The binder covers a surface of the enamine deaminase RidA from Roseobacteraceae made up of a loop near the N-terminus, the short helix after it, and one face of a longer helix. The structures here are modeled, so every effect on binding is a prediction, not a measurement.

Target sequence: MIERTNPTTLSASVDYGYSQLTAISATSKIVFVSGQLGDFADGQKAEGFEKQVGRSFENLRLALEAVGSGPEKVVKVTILVVGHTEDRLAIVSEHRRRFFGDARPASTLIPVQRLAGDWMEFEIDAVAVV

Starting nanobody: QVQLVESGGGLVQAGGSLRLSCAASRRSLGFPIIAWFRQAPGKEREFVAKIVWLFGWATYGDSVKGRFTISRDKGKNTVYLQMDSLKPEDTAVYYCAAVEGRRRTELPEVYDYWGQGTQVTVSS

Predicted complex (target, then binder):
């Protein structure tokens, strides 16, 4: 269903846990998942960057499950990081690798000044198929 | 000019262990990928292991998987190759290599920098 391509004319992405290209059929049912944060349905918030990353990926899993999708059906993610550093990149990349495994989505990471709320340090959205 | 320097080679009996080190002169060893290759007499260079510097993620050649461990220490600016359960077939000159770009990195021709090599000899 998802064709993952890593042309040798581009830098190698597989060692870093993402694909250069992902393609889907025009007949696929496409789902756009809103940005997921490190919060809980009851309003609690994960405290600290790494716990927010972990919770955000769990919320992404829950969102995908709600429409009959899963990590293996994700086509593209966009990752937003407040206070980006190499240490934060490593935390994010490890969680992304664990979540997606061999189903490496296309990925863009964007360092941002802040997100919608002051407590928010991490946000991830996704495009997936069902 | 970047110079990669290997150390820790030597003579060891079969079943023994040895730890190789790789460091860079005049800069951080923080290239995107650092790898170990080896070359036995009369053979082509063989991929042994590679590590993604930033993340510490390792990949191994089939002949060494389960016996060798690549690691890095950012504070000491060093990459290590721990070699356990050594066999006479592991006898070779071991080379540290680094790449500036993010390329397919199991082929020796894609690496930009090489060390001079360190001899490992495993006696039976």
């Amino acid at each position: 269903m998802i064709e993952r391509t890593n042309p040798t004319t581009l830098s190698a992405s597989v060692d870093y846990g993402y694909s250069q290209l992902t393609a889907i059929s025009a007949t696929s049912k496409i789902v756009f998942v809103s940005g997921q944060l490190g919060d809980f349905a009851d309003g609690q918030k994960a405290e600290g960057f790494e716990k927010q990353v972990g919770r955000s990926f769990e919320n992404l899993r829950l969102a995908l499950e709600a429409v009959g999708s899963g990590p293996e059906k994700v086509v593209k993610v966009t990752i937003l990081v407040v206070g980006h550093t190499e240490d934060r990149l490593a935390i994010v990349s490890e969680h992304r690798r664990r979540f997606f495994g061999d189903a490496r989505p296309a990925s863009t990471l964007i360092p941002v000044q802040r997100l919608a709320g002051d407590w928010m340090e991490f946000e991830i959205d996704a495009v997936a198929v069902v | 000019q970047v110079q990669l320097v290997e150390s820790g080679g030597g003579l060891v009996q079969a079943g023994g262990s040895l730890r190789l080190s790789c460091a860079a002169s005049r800069r951080s060893l923080g290239f995107p990928i650092i790898a170990w290759f080896r070359q036995a007499p009369g053979k082509e260079r063989e991929f042994v292991a590679k590590i993604v510097w930033l993340f510490g993620w390792a990949t191994y050649g089939d002949s060494v998987k389960g016996r060798f461990t690549i690691s890095r220490d950012k504070g000491k600016n060093t990459v290590y190759l721990q070699m356990d359960s050594l066999k006479p077939e592991d006898t070779a000159v071991y080379y540290c290599a680094a790449v500036e770009g993010r390329r397919r990195t199991e082929l020796p021709e894609v690496y930009d920098y090489w060390g001079q090599g360190t001899q490992v000899t495993v006696s039976s």

Residues are numbered sequentially along each chain, not by an antibody scheme. At the start, the binder's CDR2 lies across both helices, with K50 forming a salt bridge to target D15 and V52, F55 and W57 gathered around target Y16. CDR3 reaches the target's loop at T8 and A12. Each variant is made from and compared with the incumbent, the best design so far, and its substitutions carry forward only if it takes over.

## Variant 1: L54Q/R102Y/R104H

Binder L54 rests against target E86 and L89, and R104 against T8. Binder R102 pairs its backbone with target A12, touches Y16 and hydrogen-bonds to Y18. Replacing all three gives a predicted loss. The variant cannot be placed reliably on the target, so no contact explains the result.

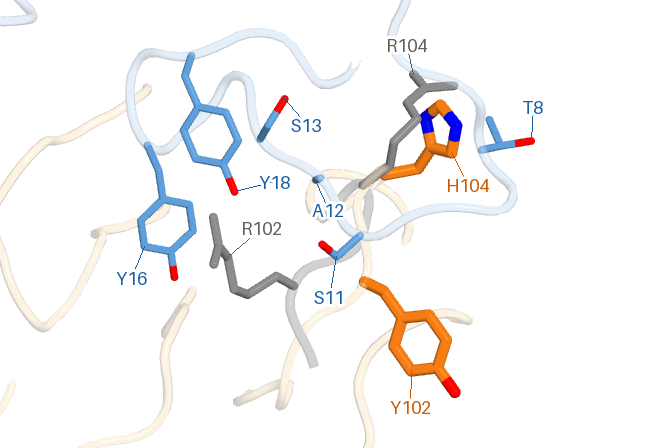
R102Y/R104H on the earlier pose near target T8, A12, Y16 and Y18, with old side chains gray, new ones orange and target residues blue. These views use one predicted model apiece and draw its polar contacts as dashes; the text follows the consensus of the predictions, so the two can differ.

## Variant 2: F31M

F31, in the binder's CDR1, has no lasting contact with the target. Methionine here outperforms it in silico, and this variant becomes the incumbent. M31 lies against target Y16 and makes a backbone hydrogen bond to it, suggesting that a flexible side chain fits where a rigid ring did not. The binder shifts: G101 replaces R102 as the backbone partner of target A12, and K74 gains a salt bridge to target D87.

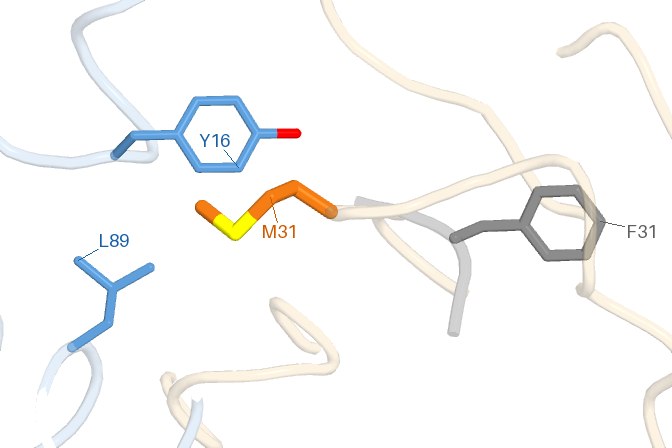
F31M beside target Y16 and L89, with the old binder laid onto the new pose.

## Variant 3: G101D/T105R

In CDR3, G101 holds the backbone of target A12, while T105 hydrogen-bonds to target D15. With both replaced, predicted affinity is far lower. No dependable pose emerges. Two larger, charged side chains may be hard to fit so close to the target, though their effects cannot be separated.

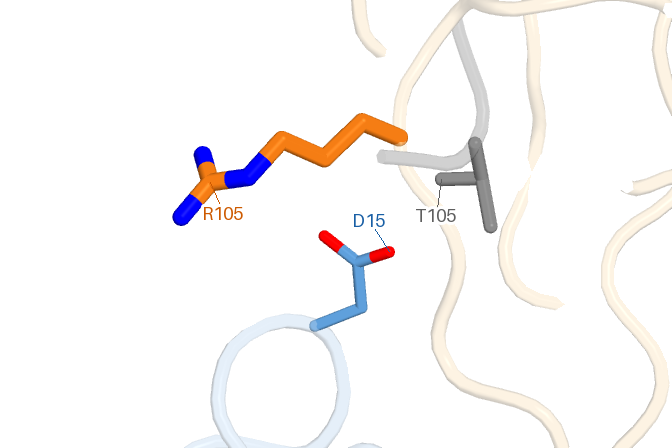
T105R near target D15, overlaid on the earlier pose.

## Variant 4: T105A

This substitution removes the binder hydroxyl next to target D15, the hydrogen-bond partner of T105. The variant underperforms in silico. A105 makes no stable contact, and binder K74, G101 and R103 lose their bonds to target D87, A12 and N6, respectively. Threonine may help position CDR3 in this version of the loop.

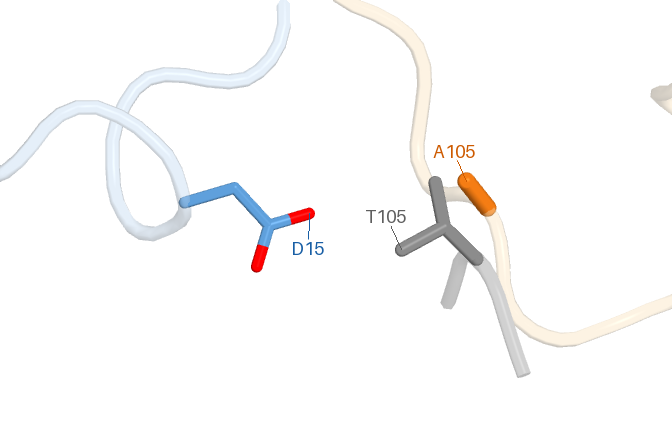
T105A beside target D15.

## Variant 5: M31F/R103G

Binder M31 engages target Y16. R103 hydrogen-bonds to the target backbone at N6, P7, L10 and S11 and lies against N6, T8 and A12. The pair brings a predicted loss. The pose shifts, F31 leaves Y16, and G103 only grazes A12. Each substitution gives up contacts, so both plausibly contribute.

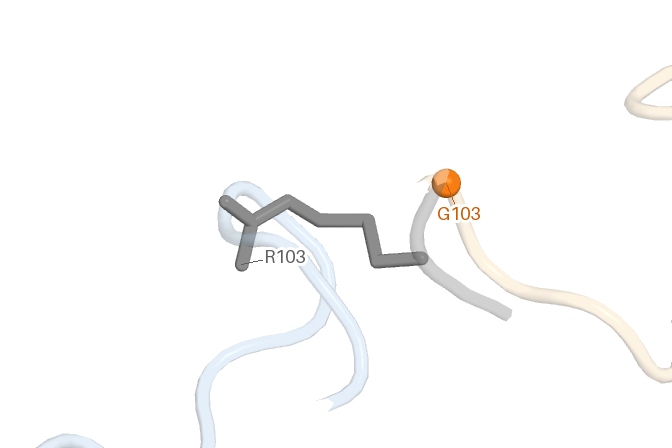
R103G, with the old binder laid onto the new pose and no target residue near enough to draw.

## Variant 6: S28T/W57Y/R103K

Binder S28 has no regular partner, and R103 grips the target's loop. W57 covers target Y16, G17, S93 and R97 and hydrogen-bonds to E94. The predicted loss is large, and the binder's placement becomes uncertain. Tyrosine may not span the tryptophan's site, and lysine offers fewer hydrogen-bond donors than arginine.

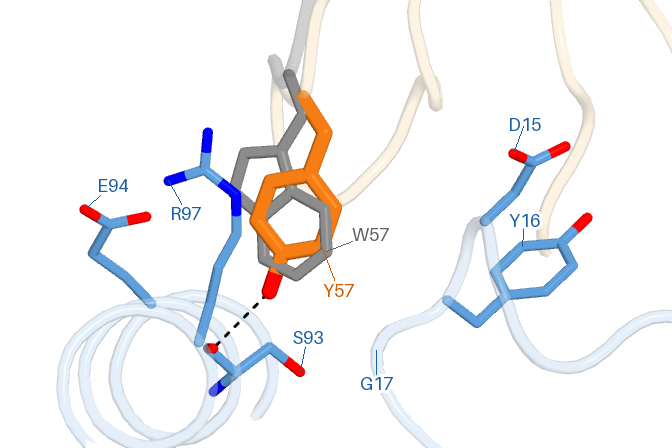
W57Y among target Y16, S93, E94 and R97.

## Variant 7: R102Y/T105V

In the incumbent, R102 only brushes target A12 and D15, while T105 bonds to D15. This variant underperforms by a wide margin in silico, with no trustworthy pose. Valine keeps threonine's shape without its hydroxyl, and a ring at 102 may disturb the loop, but neither explanation is tested alone.

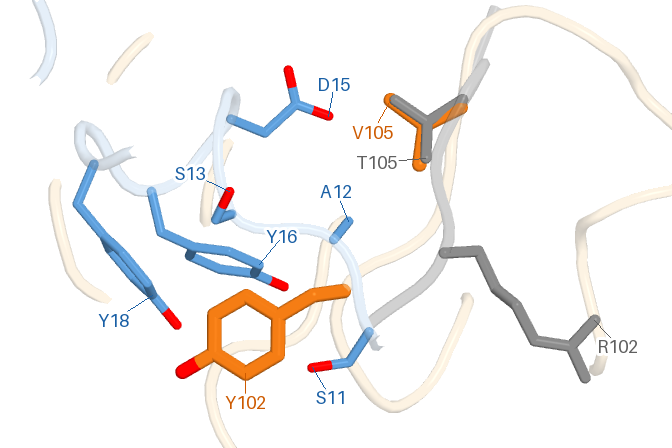
R102Y/T105V on the earlier pose, near target A12, D15 and Y16.

## Variant 8: R103K

Only binder R103 changes, the residue bonded to the target backbone between N6 and S11. Predicted affinity is lower. K103 loses those bonds and hardly reaches A12, so positive charge alone seems insufficient. The loss is milder than in variant 6, suggesting that S28T, W57Y or both added harm there.

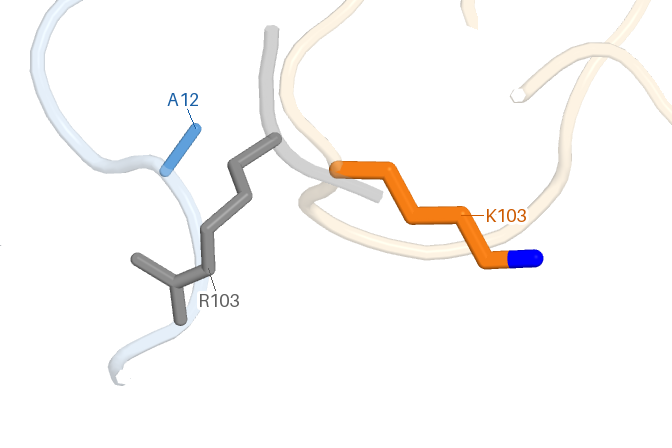
R103K near target A12, with the old binder laid onto the new pose.

## Variant 9: R102K/R103Q

Two neighboring binder arginines change: R102, at the fringe of target A12 and D15, and R103, bonded along the target's loop. The result is a predicted gain, and both substitutions enter the incumbent. K102 stays peripheral. Q103 nestles against target N6, T8, S11 and A12, hydrogen-bonding to the S11 backbone and to S13, while binder R104 regains T8. A compact amide that both donates and accepts hydrogen bonds may suit this loop, although K102 could share the credit.

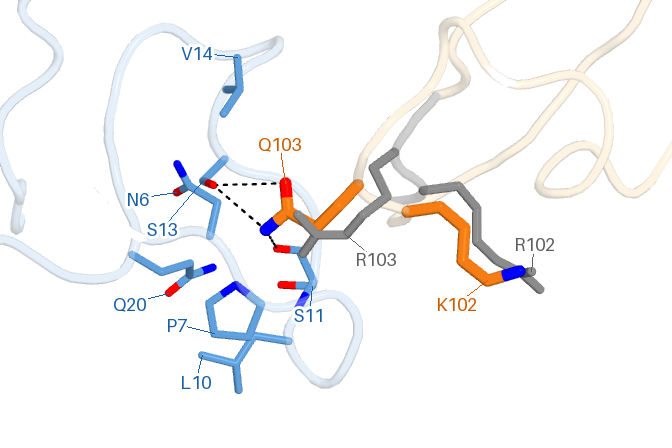
R102K/R103Q with target N6, P7, S11 and S13.

## Variant 10: F55Y/Q103G

Binder F55 sits among target Y16, L89, A90 and S93, and Q103 holds the target's loop. Predicted affinity falls sharply. Y55 gains a hydrogen bond to S93 but leaves Y16, and G103 keeps only a faint contact with A12. The new bond probably cannot repay what the two positions surrender.

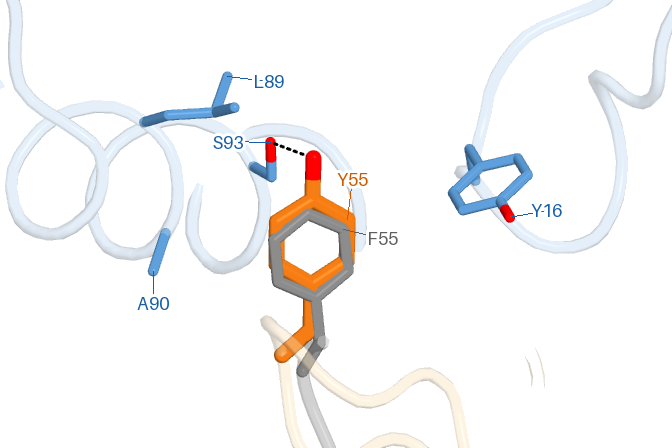
F55Y among target Y16, L89, A90 and S93.

## Variant 11: I33R/Q103W

Binder I33 leans on target D15, while Q103 bonds to target S11 and S13. A large predicted loss follows, without a credible pose. Arginine near an aspartate looks attractive, but both replacements are bulkier and may crowd the interface.

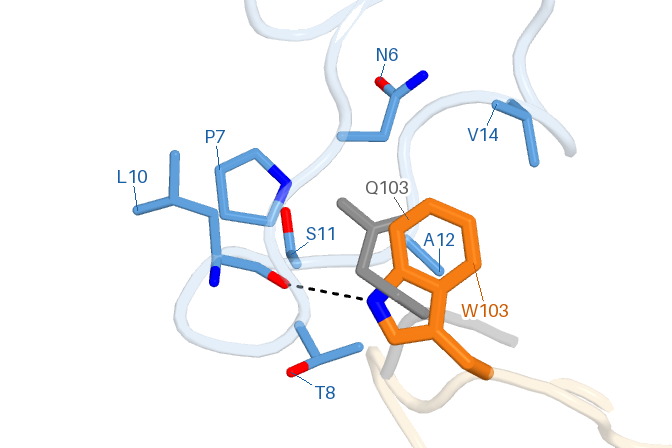
Q103W near target N6, T8, S11 and A12.

## Variant 12: G101L/R104K

Binder G101 pairs with the backbone of target A12, and R104 touches target T8. The variant underperforms the incumbent in silico. L101 keeps the backbone bond and adds contact with target Y16, but K104 scarcely meets T8, and binder Q103 no longer rests on N6 or T8. The looser fit along the loop may outweigh the added contact.

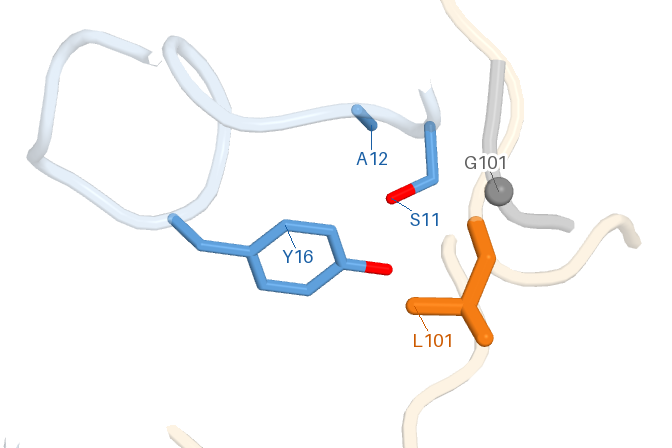
G101L beside target S11, A12 and Y16.

## Variant 13: F55Y/G101F

Binder F55 bridges the two target helices, and G101 bonds to target A12. Changing both lowers predicted affinity. Y55 keeps its neighbors and bonds to target S93, while F101 retains A12 and reaches Y16. Binder Q103 trades its packing against T8 and S11 for bonds to the N6 and P7 backbone. Bulk at 101 may displace it, though the contacts do not clearly explain the loss.

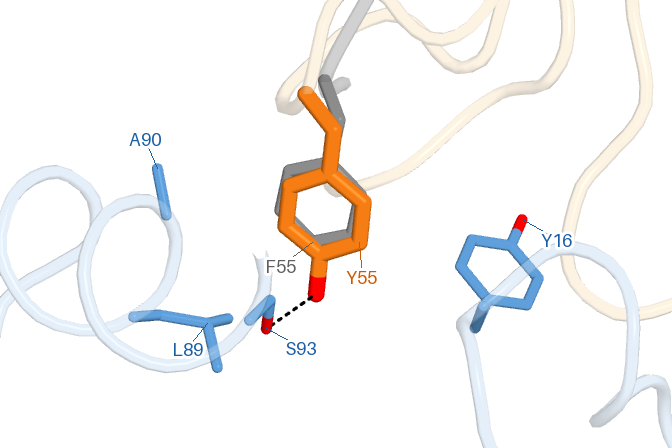
F55Y with target Y16, L89, A90 and S93.

## Variant 14: W57Y/Q103G

Binder W57 spans target Y16, S93 and R97 and bonds to E94, while Q103 lies along the target's loop. In silico, the variant underperforms badly. Its pose is unresolved, perhaps because the holds on the helices and the loop weaken together.

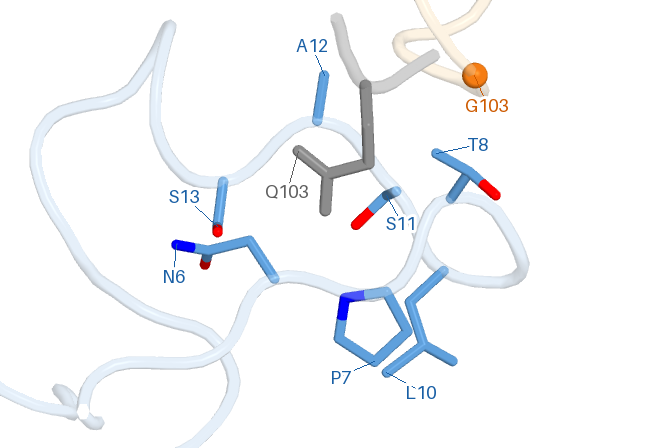
Q103G near target N6, T8, S11 and S13.

## Variant 15: W57Y/K102R/Q103P

The same two contact residues change, along with binder K102, which skims target A12 and D15. Predicted affinity is much lower, and again no reliable pose results. Besides any cost of losing tryptophan, proline removes the side-chain amide and may constrain CDR3 unfavorably.

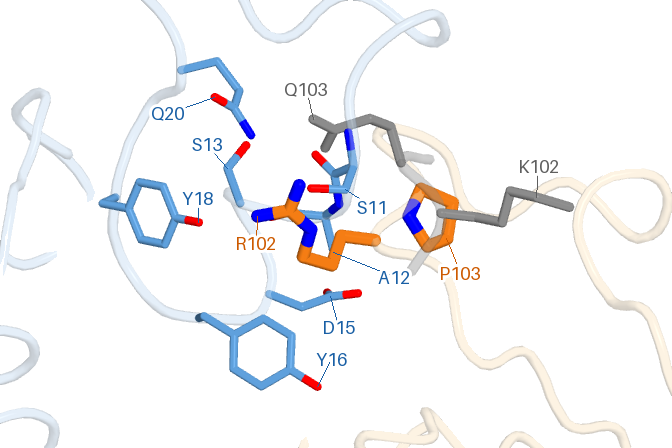
K102R/Q103P on the earlier pose, near target S11, A12, S13 and D15.

## Variant 16: P32I/R104K/T105A

Binder P32 has no persistent target contact, R104 touches target T8, and T105 bonds to target D15. Together the substitutions give a predicted gain, and all are kept. I32 remains without a steady partner, K104 still meets T8, and A105 gives up the hydrogen bond. Binder L54 regains target L89, while E106 comes close to the like-charged target D15. These contacts do not explain the gain. Removing proline might relax CDR1, but that change is not isolated.

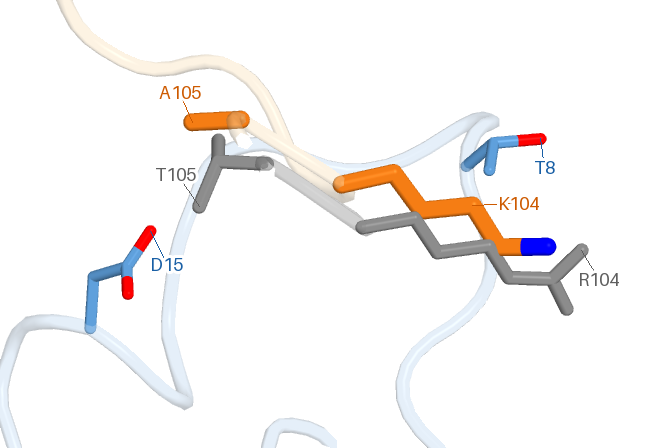
R104K/T105A beside target T8 and D15.

## What the target wants

Variant 16 is the best design overall, with far higher predicted affinity than the start. It carries F31M/P32I/R102K/R103Q/R104K/T105A, and its interface is modeled with confidence.

Final nanobody: QVQLVESGGGLVQAGGSLRLSCAASRRSLGMIIIAWFRQAPGKEREFVAKIVWLFGWATYGDSVKGRFTISRDKGKNTVYLQMDSLKPEDTAVYYCAAVEGKQKAELPEVYDYWGQGTQVTVSS

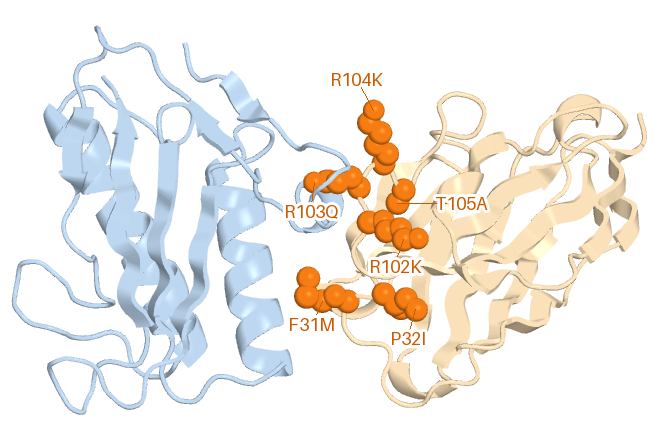
The final complex, with the target pale blue, the binder pale orange and side chains that differ from the start as orange spheres.

The predictions favor a nonpolar cluster around target Y16, built from binder M31, I33, V52, F55 and W57, with K50 pairing with target D15 alongside. Methionine at 31 is the only gain traced to a single substitution. Binder L54, F55 and W57 cover the longer helix, where the tryptophan also bonds to target E94. Along the target's loop, the favored arrangement is glycine at binder 101 against the A12 backbone and a side chain at 103 able to make several hydrogen bonds, best seen with Q103 beside K102.

The predictions disfavor lysine in place of arginine at 103. Variants also lose with glycine, proline or tryptophan there, larger residues at 101, arginine at 33, or tyrosine at 55, 57 or 102, although these were all tested in combinations. Context matters as well: T105A loses alone and R104K loses with G101L, yet both belong to the final design.